Scientist: The target is the protein Aec77. Where does our 70-residue minibinder sit on it?

Colleague: Its two strands pair with strands of the target, while its helix covers a largely nonpolar surface with charged borders. The structures, and whether each change helps or hurts binding, are computed predictions that no measurement has confirmed.

Scientist: Here is the target: MKLSLMLEANRINVQALNMGRIVVDVDGVNLTELINKVAENGYSLRVVEESDQQSTCTLPPFATLAGIRCSTAHITEKDNAWLYSLSHQTSDFGESEWIHFTGSGYLLRTDAWSYPVLRLKRLGLSKTFRRLVITLTRRYGVSLIHLDASAECLPGLPTFNW

And the starting binder: NDSDDEQEARMKRVLRESQQRVMALLARLAEASGGKGGRYRVVVQFKVFDANDDDDTGEYFVRTTIEAYQ

Folding the sequences together gives this model.
């Protein structure tokens, strides 16, 4: 895969450019201006801080994940049966471990693919389930969804009796 | 229904456009800063979601995560 980059800047050095990810070195830039410019364009910037003086380790890119926990009542019985089946497959379409059965629910990684909703559609999950994933991702900015039978329902989201 | 290949192609185009927008933003920032400040490695990740699950209507939601390292 090759992505053309149309930049005219003396202080930018592109380190990696692939589908879904960009790594760029920016030199001679004020941190406050970087934060403000990113915010002006509708994004938020997370600055990864260095560890304290006793440690020089920094977290690798995207080492922390945002997640949300909510009730399995937000999915249909049919989707639950299908998720159960998918979470117990070994290595079929499981080229990544995107779903894990937790005994009382599922832990879902929506960051396993560049096109999560299309992938869920191809796996046979319903429009209702895909809409839930879209809503949680857009509303709360999460990439990890923990569906649990003992968790509370979230406000403003449909629930199903099963 | 559009084929899955057509939907994927449209999503790839949206992804590419989002990448170009972020790169243009960073380029403008670097030009405006005039060389004063530090050096940062900026890592950006994109995930493309269909904004509407009924047949691809051309509306997409792009989740963009940006991290900066010094």

We compare each design with the best so far, the reference. What does N52→Q do, at a binder loop residue with no lasting target contact?

Colleague: Predicted affinity is essentially unchanged, so the start remains the reference. Glutamine finds no steady partner either.

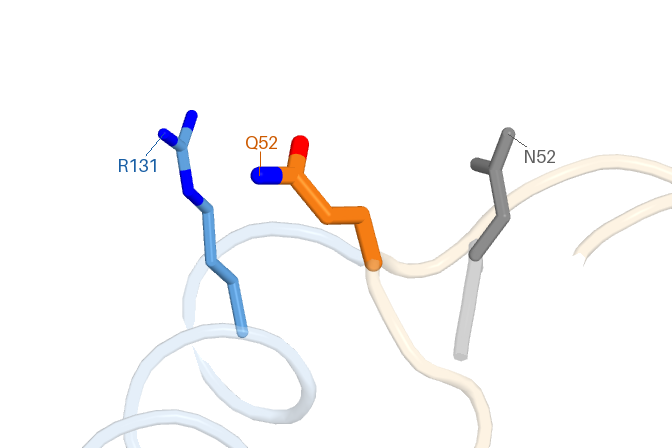
N52→Q near target R131, with the old side chain gray, the new one orange and the target blue. Dashes in these pictures mark polar contacts in a single prediction; only those that persist from model to model count as bonds in the text.

Scientist: What about A30→D/V48→D? The alanine touches target I12; the valine pairs backbones with target S114 and rests against Y115.

Colleague: This design comes out far behind in the prediction, with no reliable placement on the target. Burying charges at nonpolar contacts is probably costly, but neither replacement can be blamed alone.

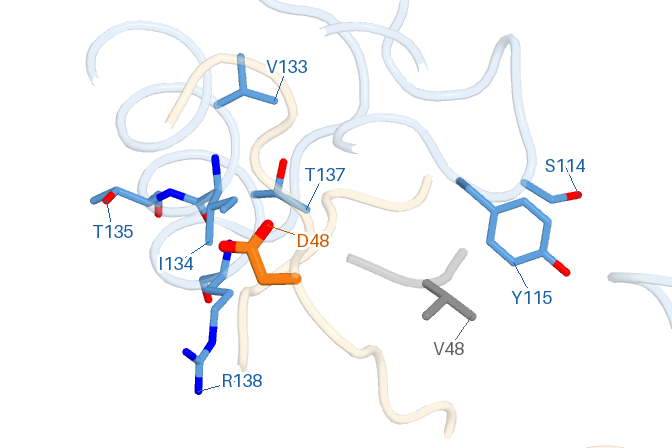
V48→D laid onto the earlier pose, among target S114, Y115, I134, T137 and R138.

Scientist: And G34→Q, where the loop glycine only grazes target R11?

Colleague: It comes out about level in the prediction. Glutamine just brushes target N10, suggesting that this side chain contributes little.

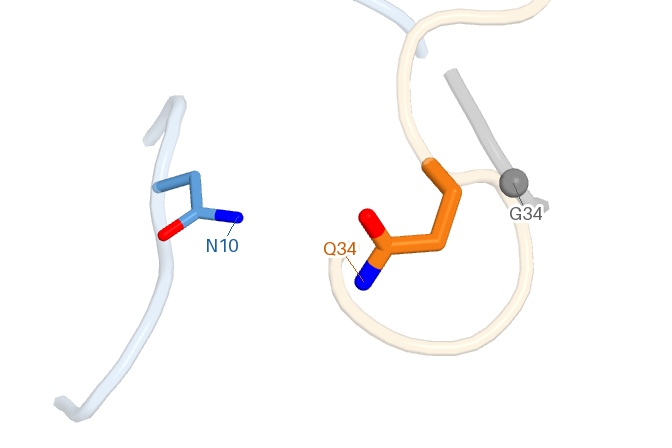
G34→Q beside target N10, with the old binder laid onto the new pose.

Scientist: Binder D50, at the end of the first strand, scarcely reaches target V117 and I134. How does D50→P fare?

Colleague: It is predicted to improve binding and becomes the reference. Proline settles against both residues, and its nonpolar ring probably suits them better than a carboxylate. It may also steady the following binder loop, which gains contacts.

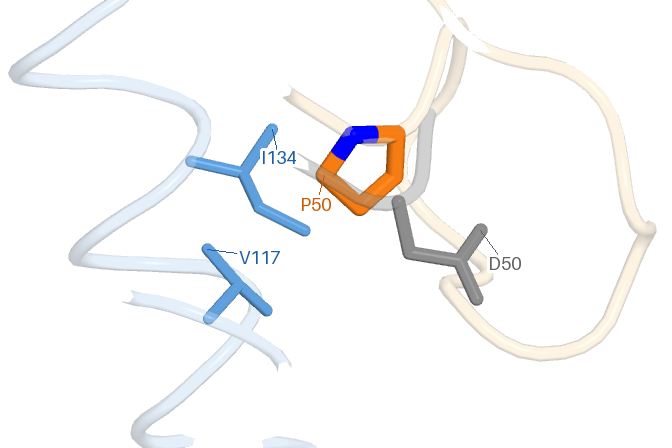
D50→P with target V117 and I134.

Scientist: What happens with V42→W? That valine's backbone hydrogen-bonds to the backbone of target V24.

Colleague: Predicted affinity is lower, so valine stays. Tryptophan keeps the pairing and reaches target L34 and V38, while binder K47 loses its bond to target D111. The large ring may shift the fit elsewhere.

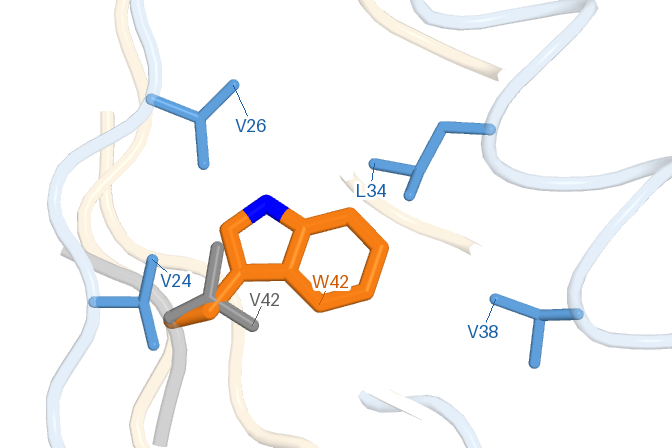
V42→W among target V24, V26, L34 and V38.

Scientist: In the binder's second strand, T64 lies against target Y43. What does T64→F do?

Colleague: It is predicted to impair binding severely, and no dependable complex emerges. With no contacts to read, I can only infer that the ring is too large for this space.

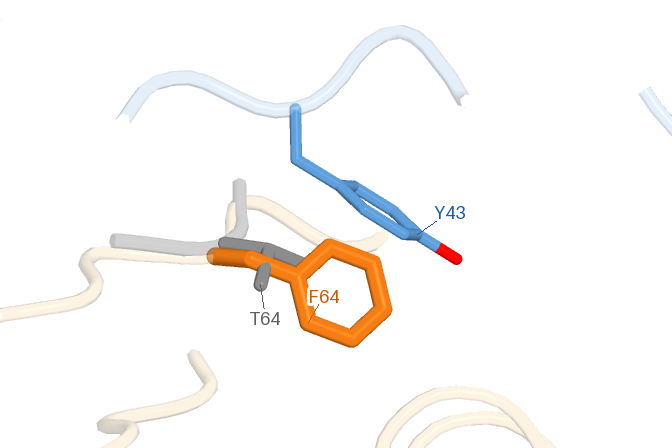
T64→F beside target Y43.

Scientist: And L26→Y, where the helix leucine touches target V24?

Colleague: That comes out behind in the prediction. Tyrosine still touches V24, but binder E8 loses its contact with target Y115, and binder K47 its bond to target D111. Its hydroxyl may be poorly accommodated in these nonpolar surroundings.

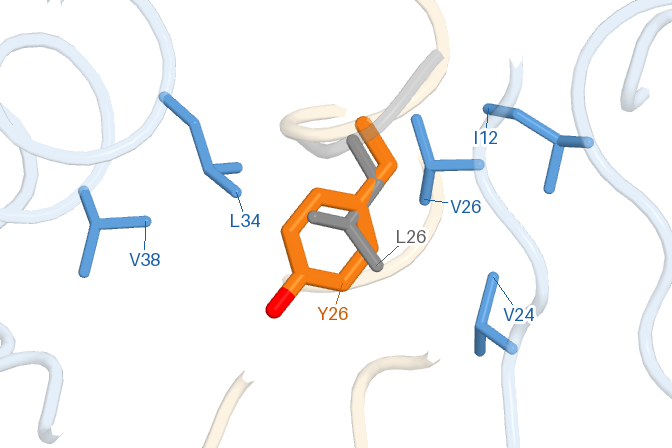
L26→Y among target I12, V24, V26, L34 and V38.

Scientist: Binder L29 rests on target V29, E33 and L34. How about L29→F?

Colleague: Predicted affinity hardly moves, and leucine stays. Phenylalanine keeps those partners and adds target K37, so there seems to be room for a ring but little reward.

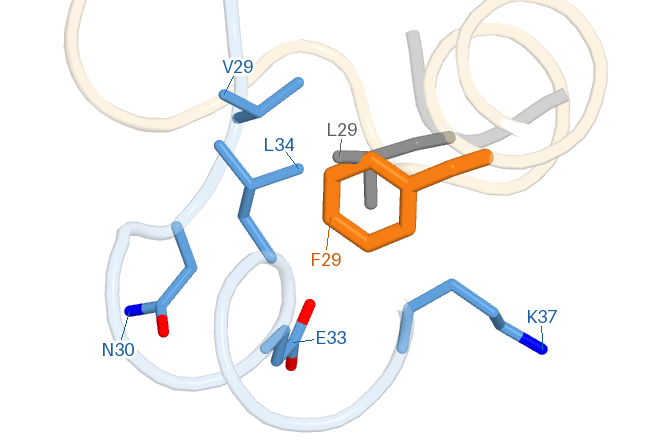
L29→F with target V29, E33, L34 and K37.

Scientist: What of L15→K? This helix leucine sits against target M19 and Y115.

Colleague: The replacement is predicted to impair binding. Lysine keeps Y115 and hydrogen-bonds to target S114, but loses M19. The new bond probably fails to repay the cost of partly burying a charge.

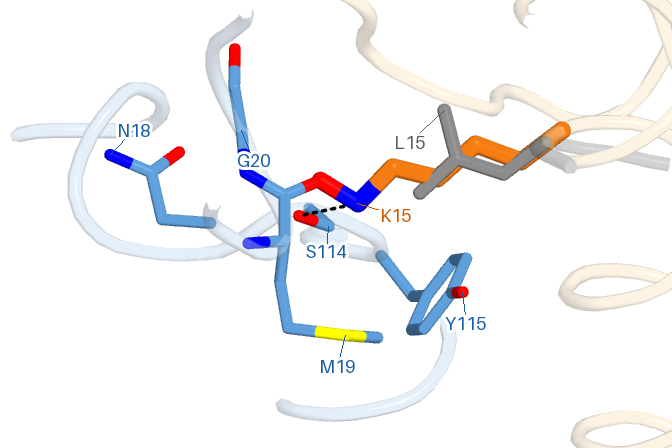
L15→K near target M19, G20, S114 and Y115.

Scientist: Binder K47 hydrogen-bonds to the backbone of target D111 and W113, and lies against both and S114. What does K47→Q do?

Colleague: Predicted affinity is much higher, and this becomes the reference, with binder P50 retained. Glutamine bonds to the backbone of target T110 and W113 and still touches S114. A shorter, neutral amide that both donates and accepts hydrogen bonds probably matches this stretch of backbone better.

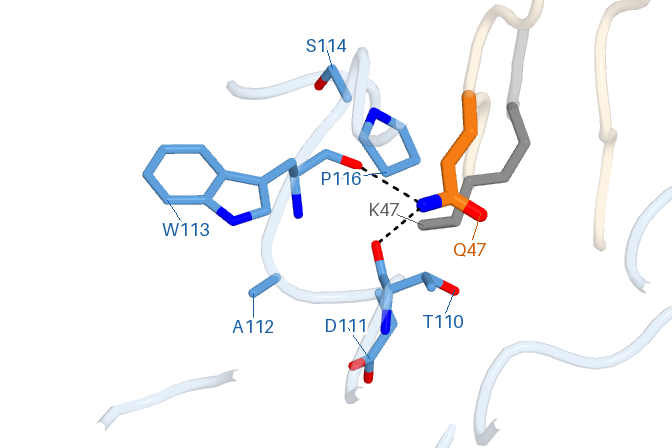
K47→Q among target T110, D111, W113 and S114.

Scientist: In this reference, binder L15 touches target G20 and Y115. What about L15→M?

Colleague: The two are roughly tied in the prediction, so leucine remains. Methionine keeps both contacts, consistent with a position that prefers a nonpolar side chain without demanding one shape.

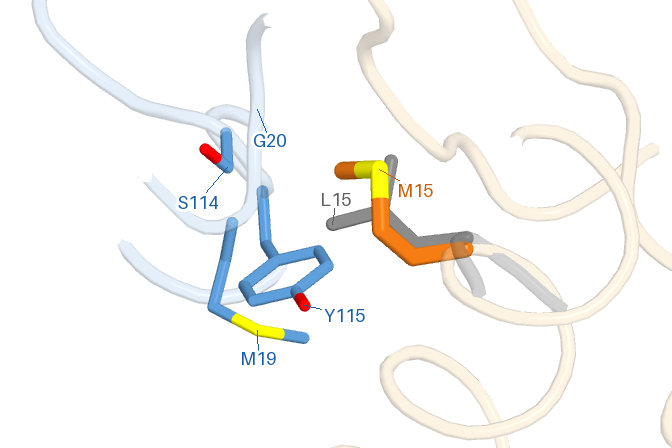
L15→M near target M19, G20, S114 and Y115.

Scientist: And Q47→Y, replacing the glutamine bonded to target T110 and W113?

Colleague: It falls far behind in the prediction, so glutamine is kept. Tyrosine lies against target D111 and W113 but makes neither backbone bond. Aromatic bulk apparently cannot substitute for that polar fit.

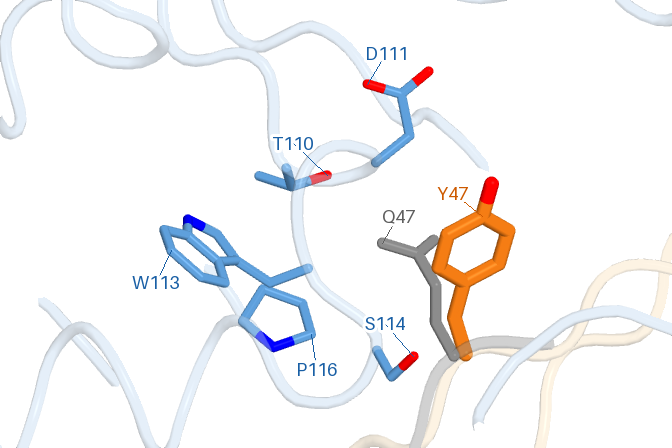
Q47→Y among target T110, D111, W113 and S114.

Scientist: How does A24→R/L26→F fare? The alanine has no regular partner, and the leucine now touches target V24 and V26.

Colleague: Predicted binding is about the same, and neither is carried forward. Arginine merely skims target L3, while phenylalanine keeps both valine contacts. That fits the idea that tyrosine's hydroxyl is the trouble at binder position 26, though the second replacement and different reference blur the comparison.

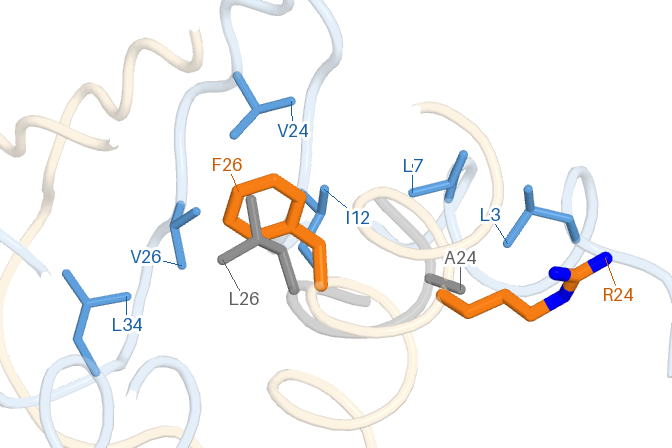
A24→R/L26→F with target L3, L7, I12, V24, V26 and L34.

Scientist: Binder F49 nestles against target P116, V117 and T137. What does F49→Y change?

Colleague: Very little in predicted affinity, so phenylalanine stays. Tyrosine holds the same partners, suggesting that the ring is what matters, although the nearby binder loop loses some polar contacts.

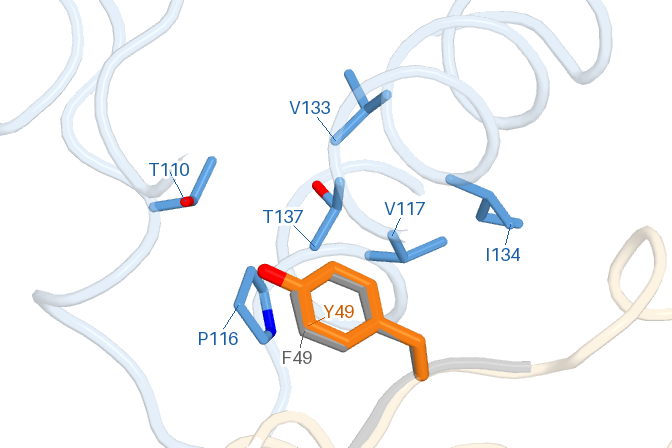
F49→Y beside target P116, V117, I134 and T137.

Scientist: And L29→V? Here the leucine touches target V29, E33, L34 and K37.

Colleague: It is about even in the prediction, leaving the reference as it is. The smaller side chain loses target V29 but keeps the rest. This position seems to tolerate nonpolar residues of several sizes.

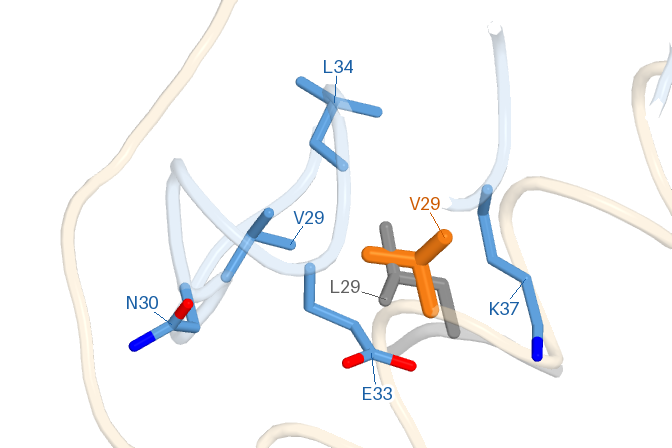
L29→V with target V29, E33, L34 and K37.

Scientist: Binder R63 hydrogen-bonds to the backbone of target G141. What about R63→M?

Colleague: No real change in binding is predicted, and arginine remains. Methionine rests against target G141 and V142, perhaps making up for the lost bond.

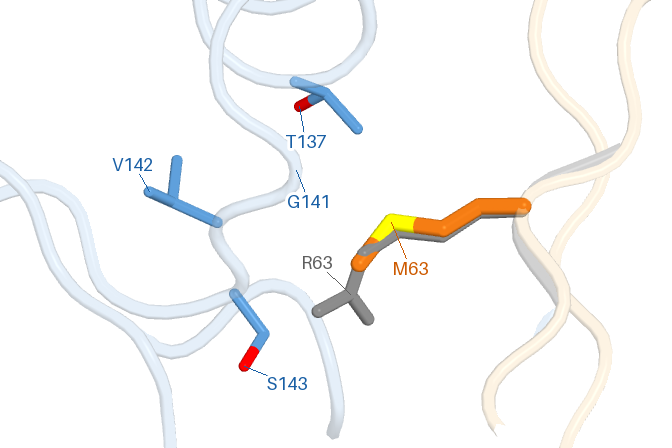
R63→M near target T137, G141, V142 and S143.

Scientist: What does G38→K/T65→I do? The glycine makes backbone bonds with target G28 and V29, and the threonine touches target F62.

Colleague: Predicted affinity holds steady, and neither is adopted. Lysine makes the same backbone bonds and isoleucine still meets F62, which may be why little changes.

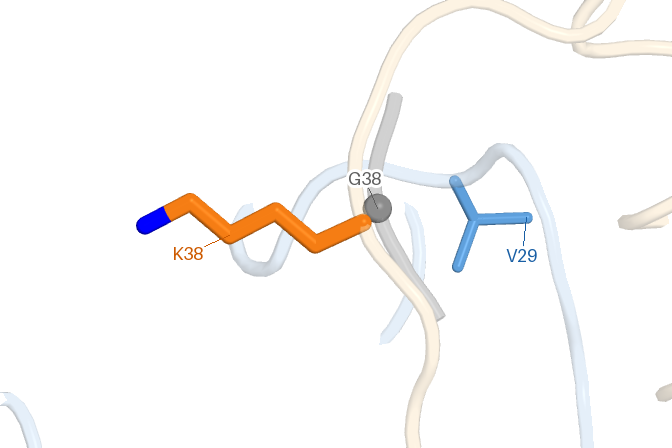
G38→K beside target V29.

Scientist: And M23→I/R28→E, both in the helix? The methionine touches target L3, L7, V14 and I22, while the arginine has no persistent contact.

Colleague: This design comes out ahead in the prediction and becomes the reference. Isoleucine keeps only target V14 and I22, and glutamate forms a salt bridge with target K37. Charge pairing may help, as may a less flexible nonpolar side chain, but their contributions cannot be separated.

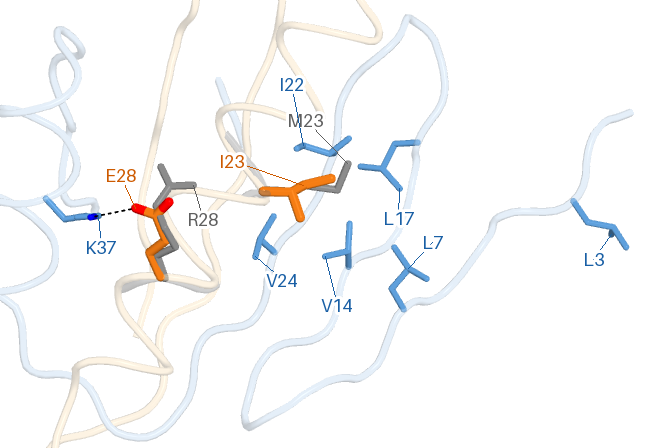
M23→I/R28→E with target L3, L7, V14, I22 and K37.

Scientist: What about E8→V/Y69→S? The glutamate lies against target Y115 and L118 and forms a salt bridge with R122; the tyrosine touches target V48.

Colleague: Predicted affinity is lower, so both are dropped. Valine hardly reaches target L118 and R122, serine only grazes target V48, and binder D4 loses its salt bridge with target K121. Shortening both side chains probably sacrifices useful contacts, though either could dominate.

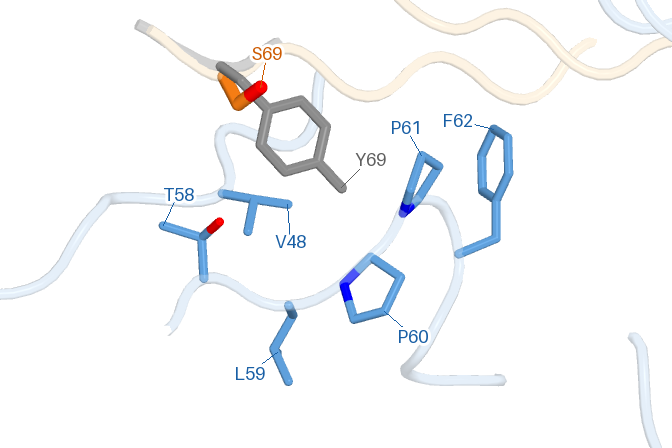
Y69→S near target V48, P60, P61 and F62.

Scientist: Which design is best overall?

Colleague: The one carrying M23→I/R28→E/K47→Q/D50→P. It comes out far ahead of the start in the prediction, with a confidently modelled interface.

Its sequence is: NDSDDEQEARMKRVLRESQQRVIALLAELAEASGGKGGRYRVVVQFQVFPANDDDDTGEYFVRTTIEAYQ

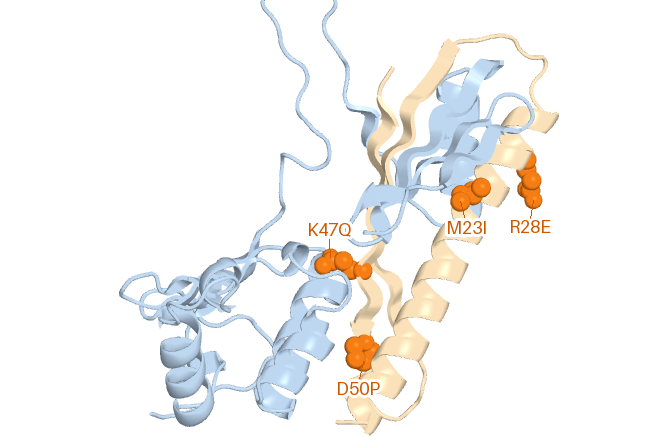
The whole final complex, with the target pale blue, the binder pale orange and side chains that differ from the start as orange spheres.

Scientist: So what does this target want from a binder?

Colleague: The predictions favor a foundation of backbone pairing: binder positions 38, 40, 42 and 44 along target I22 to V29, position 48 with target S114, and positions 66 and 68 with target R46 and V48.

On that foundation, the clearest preferences are glutamine at binder position 47, bonding to the backbone of target T110 and W113, and proline at 50, against target V117 and I134. Binder positions 15, 23, 26 and 29 suit nonpolar side chains, and 49 takes either phenylalanine or tyrosine. Glutamate at 28, facing target K37, is favored together with isoleucine at 23.

They disfavor large aromatics at binder positions 42, 47 and 64, tyrosine at 26, lysine at 15, aspartates at 30 and 48 together, and trimming 8 and 69 together. Matching the local shape and polarity appears to matter more than simply adding contacts.